User: The target is the NIF system FeS cluster assembly NifU C-terminal domain-containing protein from Actinomycetes.

Target sequence: MSAATDGPVIDQALSSFSDMMAADGYVLSWTPAEAESIVVRIDATPEACADCLVPAPVMQAIMTQALAETPYSVDHVVLPSEAAHG

Starting nanobody, numbered sequentially: QWQLVESGGGLVQAGGSLRLSCTASGFTSTILLMGWYRQTAGNEREWVALIVLGLPIMYADSVKGRFTISRDNAKNTVYLQMNSLKPEDTAVYYCTALSLTADGIFSMYWGQGTPVTVSS

Computed backbone of the complex, before any changes:
Amino acid sequence: MSAATDGPVIDQALSSFSDMMAADGYVLSWTPAEAESIVVRIDATPEACADCLVPAPVMQAIMTQALAETPYSVDHVVLPSEAAHG
Amino acid sequence: QWQLVESGGGLVQAGGSLRLSCTASGFTSTILLMGWYRQTAGNEREWVALIVLGLPIMYADSVKGRFTISRDNAKNTVYLQMNSLKPEDTAVYYCTALSLTADGIFSMYWGQGTPVTVSS
Repeated sequence: MSAATDGPVIDQALSSFSDMMAADGYVLSWTPAEAESIVVRIDATPEACADCLVPAPVMQAIMTQALAETPYSVDHVVLPSEAAHG
Repeated sequence: QWQLVESGGGLVQAGGSLRLSCTASGFTSTILLMGWYRQTAGNEREWVALIVLGLPIMYADSVKGRFTISRDNAKNTVYLQMNSLKPEDTAVYYCTALSLTADGIFSMYWGQGTPVTVSS
């Protein structure tokens, strides 16, 4: 039985990026994936700046840096569903 | 006392060129991203061109093939060469930088903005 994912460590490591996303109207959440990886979900609020959002590979690179001192990595990023390519 | 100093904006006719520059100074942390956003009147700002450590250079679809971003690492300066300018490129252009401290703190910084007007 693997050890439980250390949510507070992940929350702490991502807090600065999460705050930046919140300033643009986006909510960051995550769920555990295989091994020591997580899936990060980005959801838009009604106030979200649709054109402000950097590409998903950029977000993943930033979060990988944020988690560098932890054993965790980002498997992938899920973008807001209401942002229909526009 | 960080600074992002922008220059190079102005008025230009359609089809013309401008070169924007932005110098970062006074940063004590790693700069992970430098690049340009723009904001047209009455609209939200949008990214234009980004240099991100470890990634290929990124361009917005609307500027691909016309704009080129480059970086002089010795000077912490990024340049945006804007060719084949169109009236639709009229905007205030903002330099941005994203830094990361050794303590894991991300901070995003913005220049004052430099207006670019492309007349038809």

Model: All structures and binding changes here are computed predictions, not measurements.

User: The first round makes the binder replacements L98F and G104S. What happens?

Model: In CDR3, L98 rests against target M20 and I62, while G104 grazes target S16. The pair ranks far worse. No reliable binding pose emerges, so contacts cannot explain why, and the starting design remains the current lead.

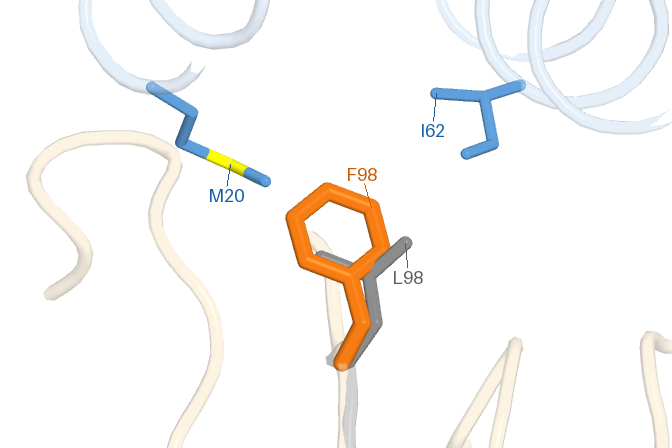
L98F overlaid on the earlier pose near target M20 and I62, with the old side chain gray, the new one orange and target residues blue. Each close-up shows one of several predicted models, with close polar atoms joined by dashes; only those that persist from model to model count as bonds in the text.

User: What about M58Y in CDR2?

Model: M58 lies against target P55. The replacement ranks better and becomes the current lead. Tyrosine covers target P55, P57 and V58, probably because a flat ring suits this proline-rich surface. Binder W47 also gains a backbone hydrogen bond with target D51.

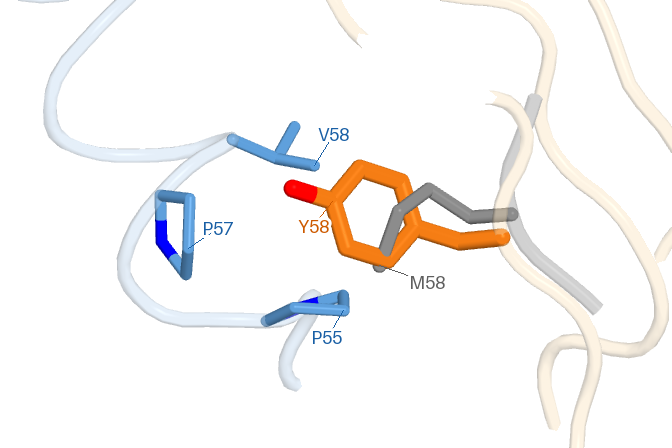
M58Y beside target P55, P57 and V58.

User: And Y58I?

Model: Y58 spans those three target residues. Isoleucine comes out behind in the prediction. It only brushes P55 and V58, and binder W47 loses its backbone bond to target D51. A short, branched chain seems unable to match the ring's coverage.

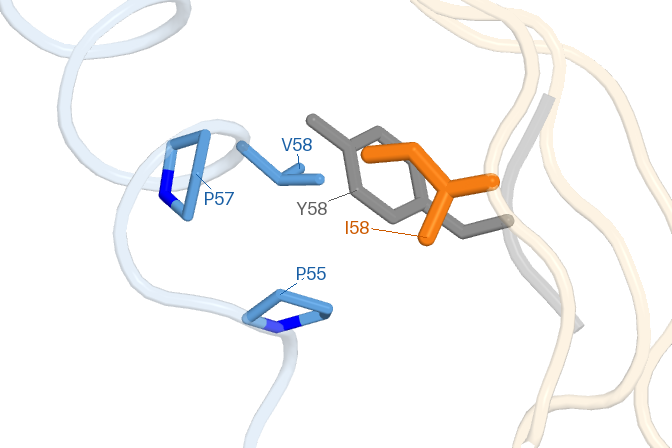
Y58I with target P55, P57 and V58.

User: How does L98N fare?

Model: L98 contacts target M20 and I62. The change is predicted to be deleterious. Asparagine scarcely reaches target I62 and Q65, and the surrounding packing rearranges. A polar amide is probably a poor partner for this greasy patch.

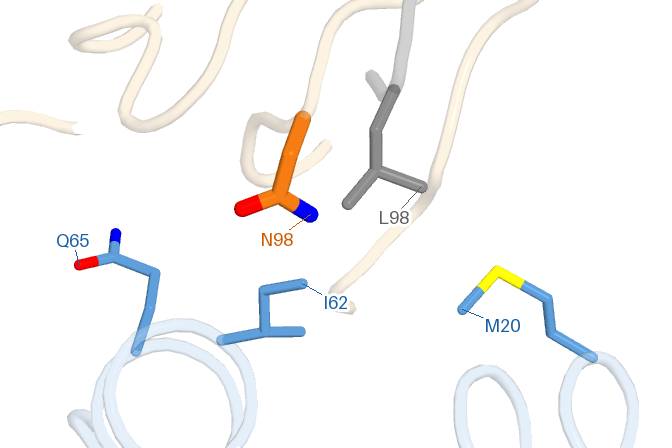
L98N near target M20, I62 and Q65.

User: What does L32N do in CDR1?

Model: L32 leans on target Q65. This variant ranks worse. Asparagine keeps only a glancing contact there, and binder F106 loses target F17. Although glutamine is polar, its contribution here may be a packing surface that leucine covers better.

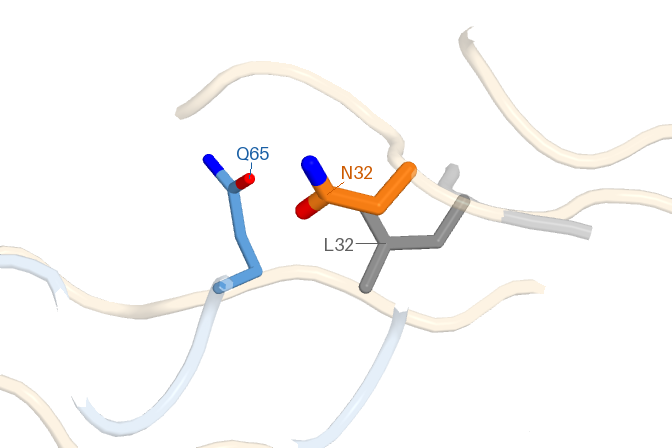
L32N beside target Q65.

User: Suppose L98F comes with F106V?

Model: Both original residues touch target M20 and I62. F106 also meets target S16, F17 and A66, and its backbone hydrogen-bonds to S16. The prediction puts the pair behind. F98 retains both contacts, but V106 makes only faint ones and loses the hydrogen bond. Valine may be too short, though neither replacement is tested alone.

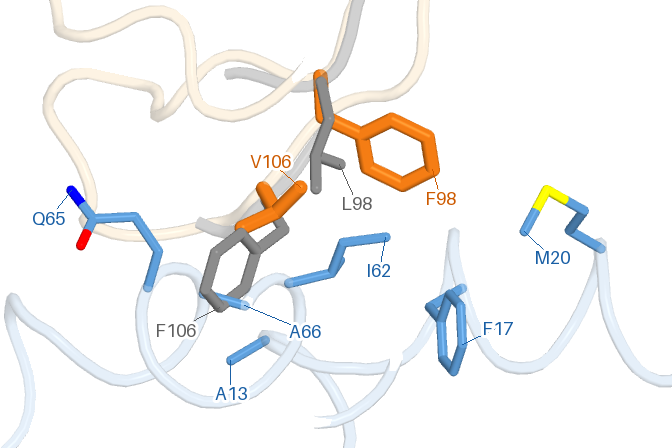
F106V and L98F, with the old binder overlaid on the new pose, near target F17, M20, I62 and A66.

User: How about L98P with I105Y?

Model: L98 sits on target M20 and I62, while I105 skims target S16. Together the replacements rank worse. Y105 hydrogen-bonds to target Q12, but P98 gives up both of leucine's partners, and binder F106 slips off target M20. The lost packing plausibly outweighs the new bond.

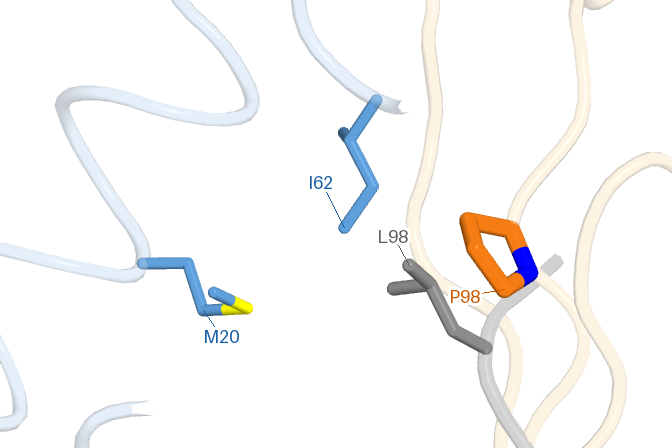
L98P with target M20 and I62.

User: What happens with G104N?

Model: G104 has only a light contact with target S16. The replacement is predicted to be neutral and is not kept. Asparagine hydrogen-bonds to the backbone of target A13 and A66, perhaps only repaying the cost of shedding water.

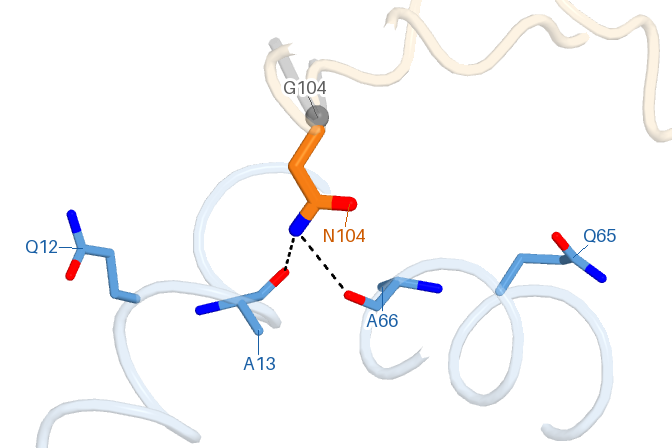
G104N among target Q12, A13, Q65 and A66.

User: And Y58W together with G104S?

Model: Y58 covers target P55, P57 and V58, while G104 grazes target S16. This pair comes out far behind in the prediction, with no dependable pose to interpret. G104S also appears in the first round, which makes it a suspect, but it is not isolated in either.

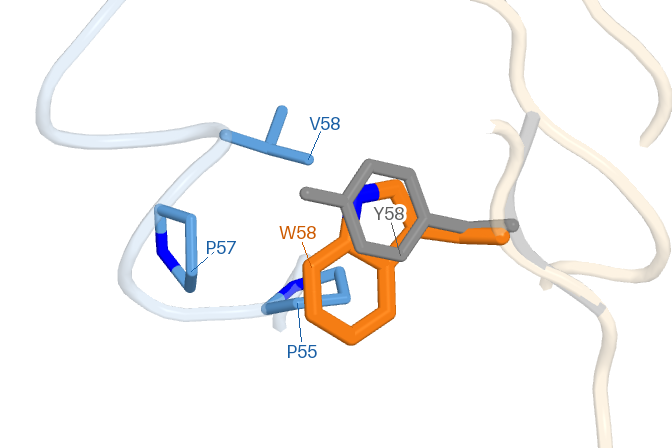
Y58W near target P55, P57 and V58.

User: What does L100I do?

Model: L100, in CDR3, rests on target Q65. The variant ranks about the same, so the current lead still carries only M58Y. Isoleucine keeps that contact, suggesting that either shape fits.

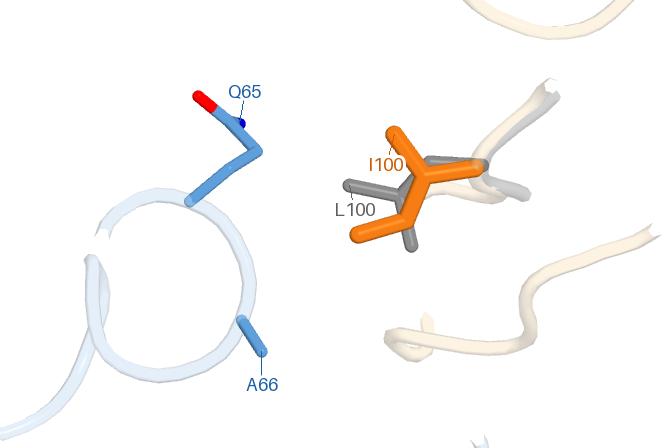
L100I beside target Q65 and A66.

User: What about Y58E plus F106Y?

Model: Y58 occupies the target's proline patch, and F106 the patch around target F17, M20 and I62. The combination is predicted to be strongly deleterious. There is no trustworthy pose, so it is only a guess that adding a charge and a hydroxyl disfavors these nonpolar surfaces.

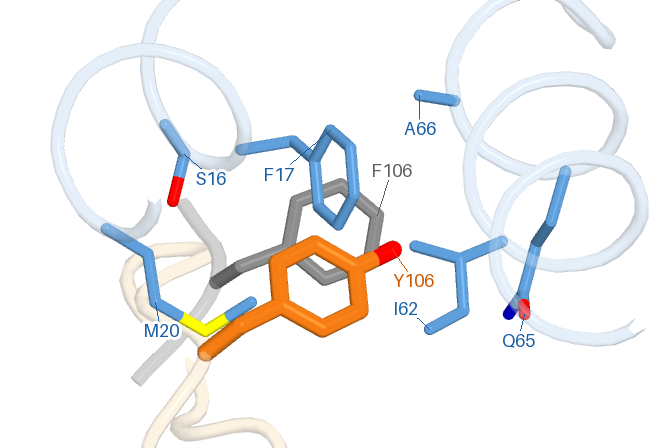
F106Y near target S16, F17, M20 and I62.

User: How does F106L fare?

Model: F106 touches target S16, F17, M20, I62 and A66. Leucine comes out ahead in the prediction and joins the current lead. It keeps F17, M20, I62 and the backbone bond to S16, while binder M108 gains target M20. A smaller, flexible hydrophobe may settle more easily between the target's helices.

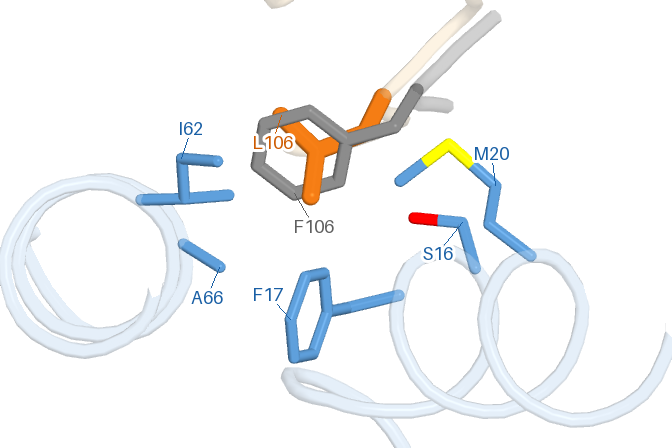
F106L among target S16, F17, M20, I62 and A66.

User: What if L98I and L100I are combined?

Model: L98 meets target M20 and I62, and L100 meets target Q65. The pair ranks better, and both are carried forward. I98 retains M20, I100 retains Q65, and binder Y37 gains a hydrogen bond to the backbone of target C52. The earlier neutral result for L100I hints that L98I matters, but the background has changed, so the credit stays with the pair.

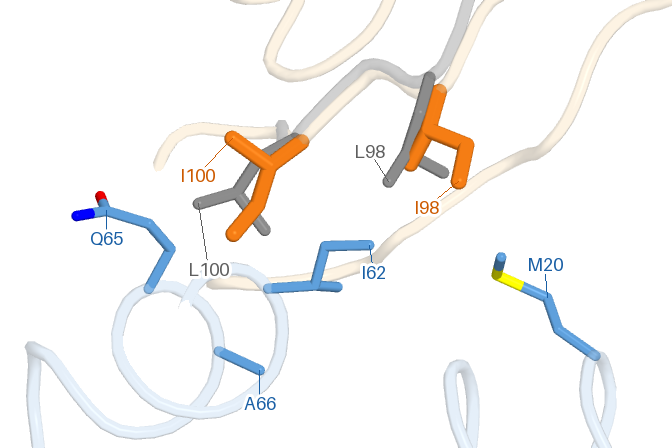
L98I and L100I with target M20, I62, Q65 and A66.

User: And L106F in this background?

Model: L106 now lies against target F17 and I62, with its backbone bonded to target S16. Restoring phenylalanine ranks far worse. The ring touches more target residues but misses F17, while binder I98 loses target M20 and binder W47 loses target V54. Its bulk probably disturbs packing elsewhere.

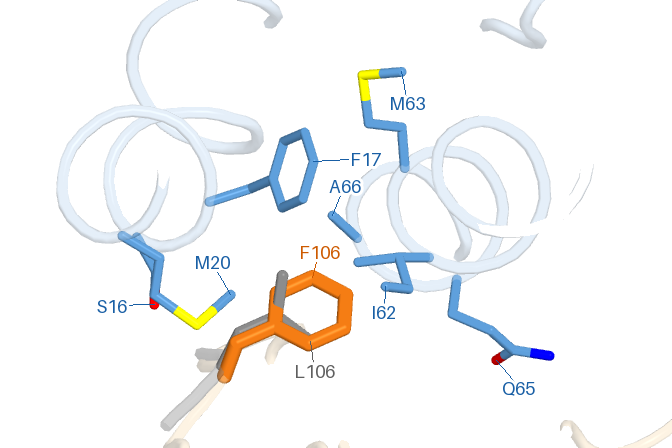
L106F among target S16, F17, M20, I62, Q65 and A66.

User: What do G104L and I105P do together?

Model: Both original residues brush target S16, and G104 also skims target A13 and A66. The prediction places this variant far behind. L104 finds no stable partner, P105 hardly reaches S16, and binder L106 loses target F17. Removing glycine while adding proline may restrict the loop's shape.

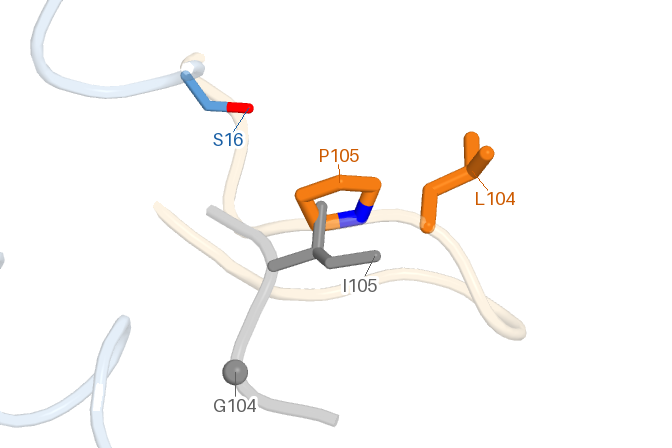
G104L and I105P near target S16, with the old binder overlaid on the new pose.

User: How about L55M in CDR2?

Model: L55 contacts target V58 and A61. Methionine ranks about level and is not adopted. It adds target P57, while binder W47 loses target V54, so the changes may cancel.

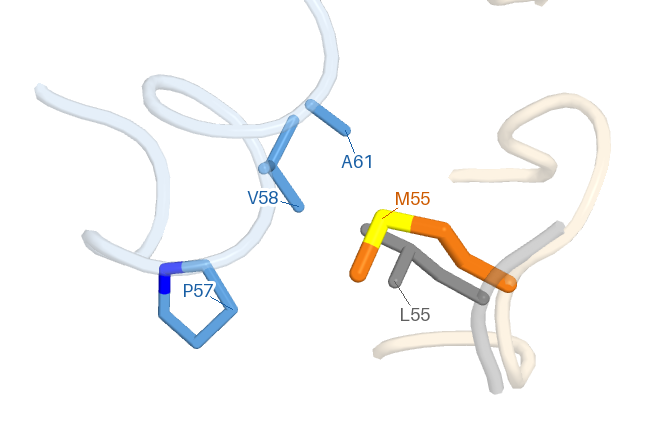
L55M beside target P57, V58 and A61.

User: What happens with L106I?

Model: L106 nestles against target F17 and I62. The replacement is predicted to be neutral, so leucine stays. Isoleucine keeps those contacts and the backbone bond, adding packing against target S16, M20 and A66. Suitable size seems to matter more than extra contacts.

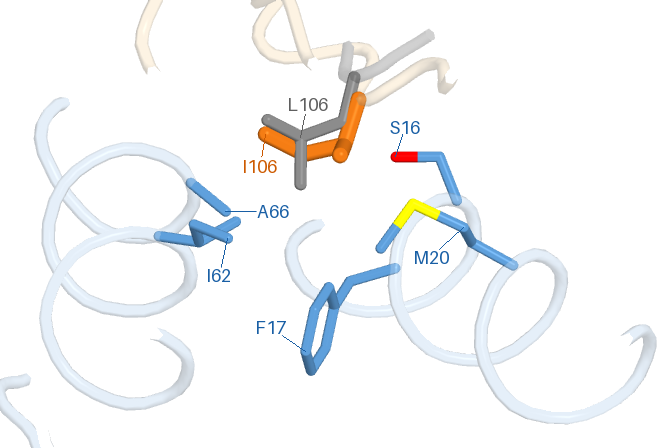
L106I with target S16, F17, M20, I62 and A66.

User: And Y58L with L106Y?

Model: Y58 lies across target P55, P57 and V58, and L106 against target F17 and I62. The pair ranks far worse. L58 merely grazes V58, and although Y106 keeps leucine's contacts, binder L32 loses target Q65 and binder E44 loses target C49. Losing a ring at 58 and adding bulk at 106 could both contribute.

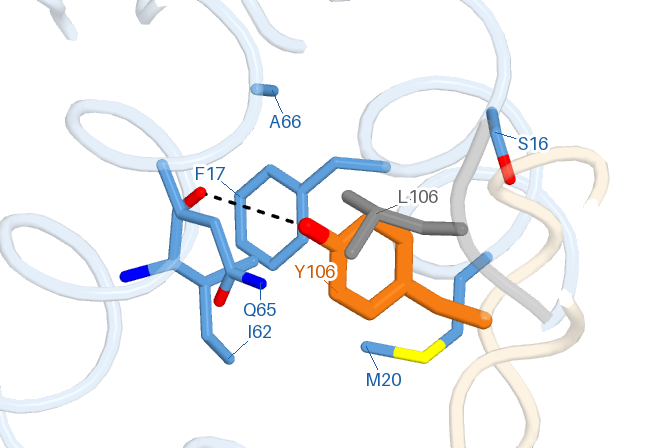
L106Y near target S16, F17, M20 and I62.

User: Which design ranks best overall?

Model: The one carrying M58Y, L98I, L100I and F106L. It ranks far better than the start and has a confidently predicted interface.

Final sequence: QWQLVESGGGLVQAGGSLRLSCTASGFTSTILLMGWYRQTAGNEREWVALIVLGLPIYYADSVKGRFTISRDNAKNTVYLQMNSLKPEDTAVYYCTAISITADGILSMYWGQGTPVTVSS

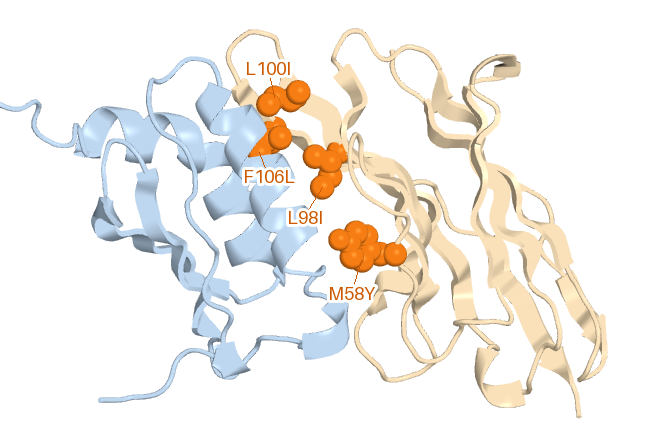
The final complex, with the target pale blue, the binder pale orange and side chains that differ from the start as orange spheres.

User: What does this target want from a binder?

Model: The predictions favor well-fitted packing on two nonpolar patches. Target P55, P57 and V58 prefer tyrosine at binder position 58, supported by leucine or methionine at 55. Target F17, M20 and I62 prefer leucine or isoleucine at binder 106, whose backbone bonds to target S16, and an aliphatic residue at 98, best as isoleucine paired with I100. Binder L32 and I100 cover target Q65.

The framework contributes too, though it is not varied: binder Y37 and W47 hydrogen-bond to the target backbone from D51 to L53, and binder R45 forms a salt bridge with target D24.

In the binder, the predictions disfavor asparagine at 32 or 98, isoleucine at 58 and phenylalanine at 106. Valine or tyrosine at 106, CDR3 prolines and G104S also look risky, though they appear only in pairs. Extra contacts or hydrogen bonds alone do not ensure better predicted binding.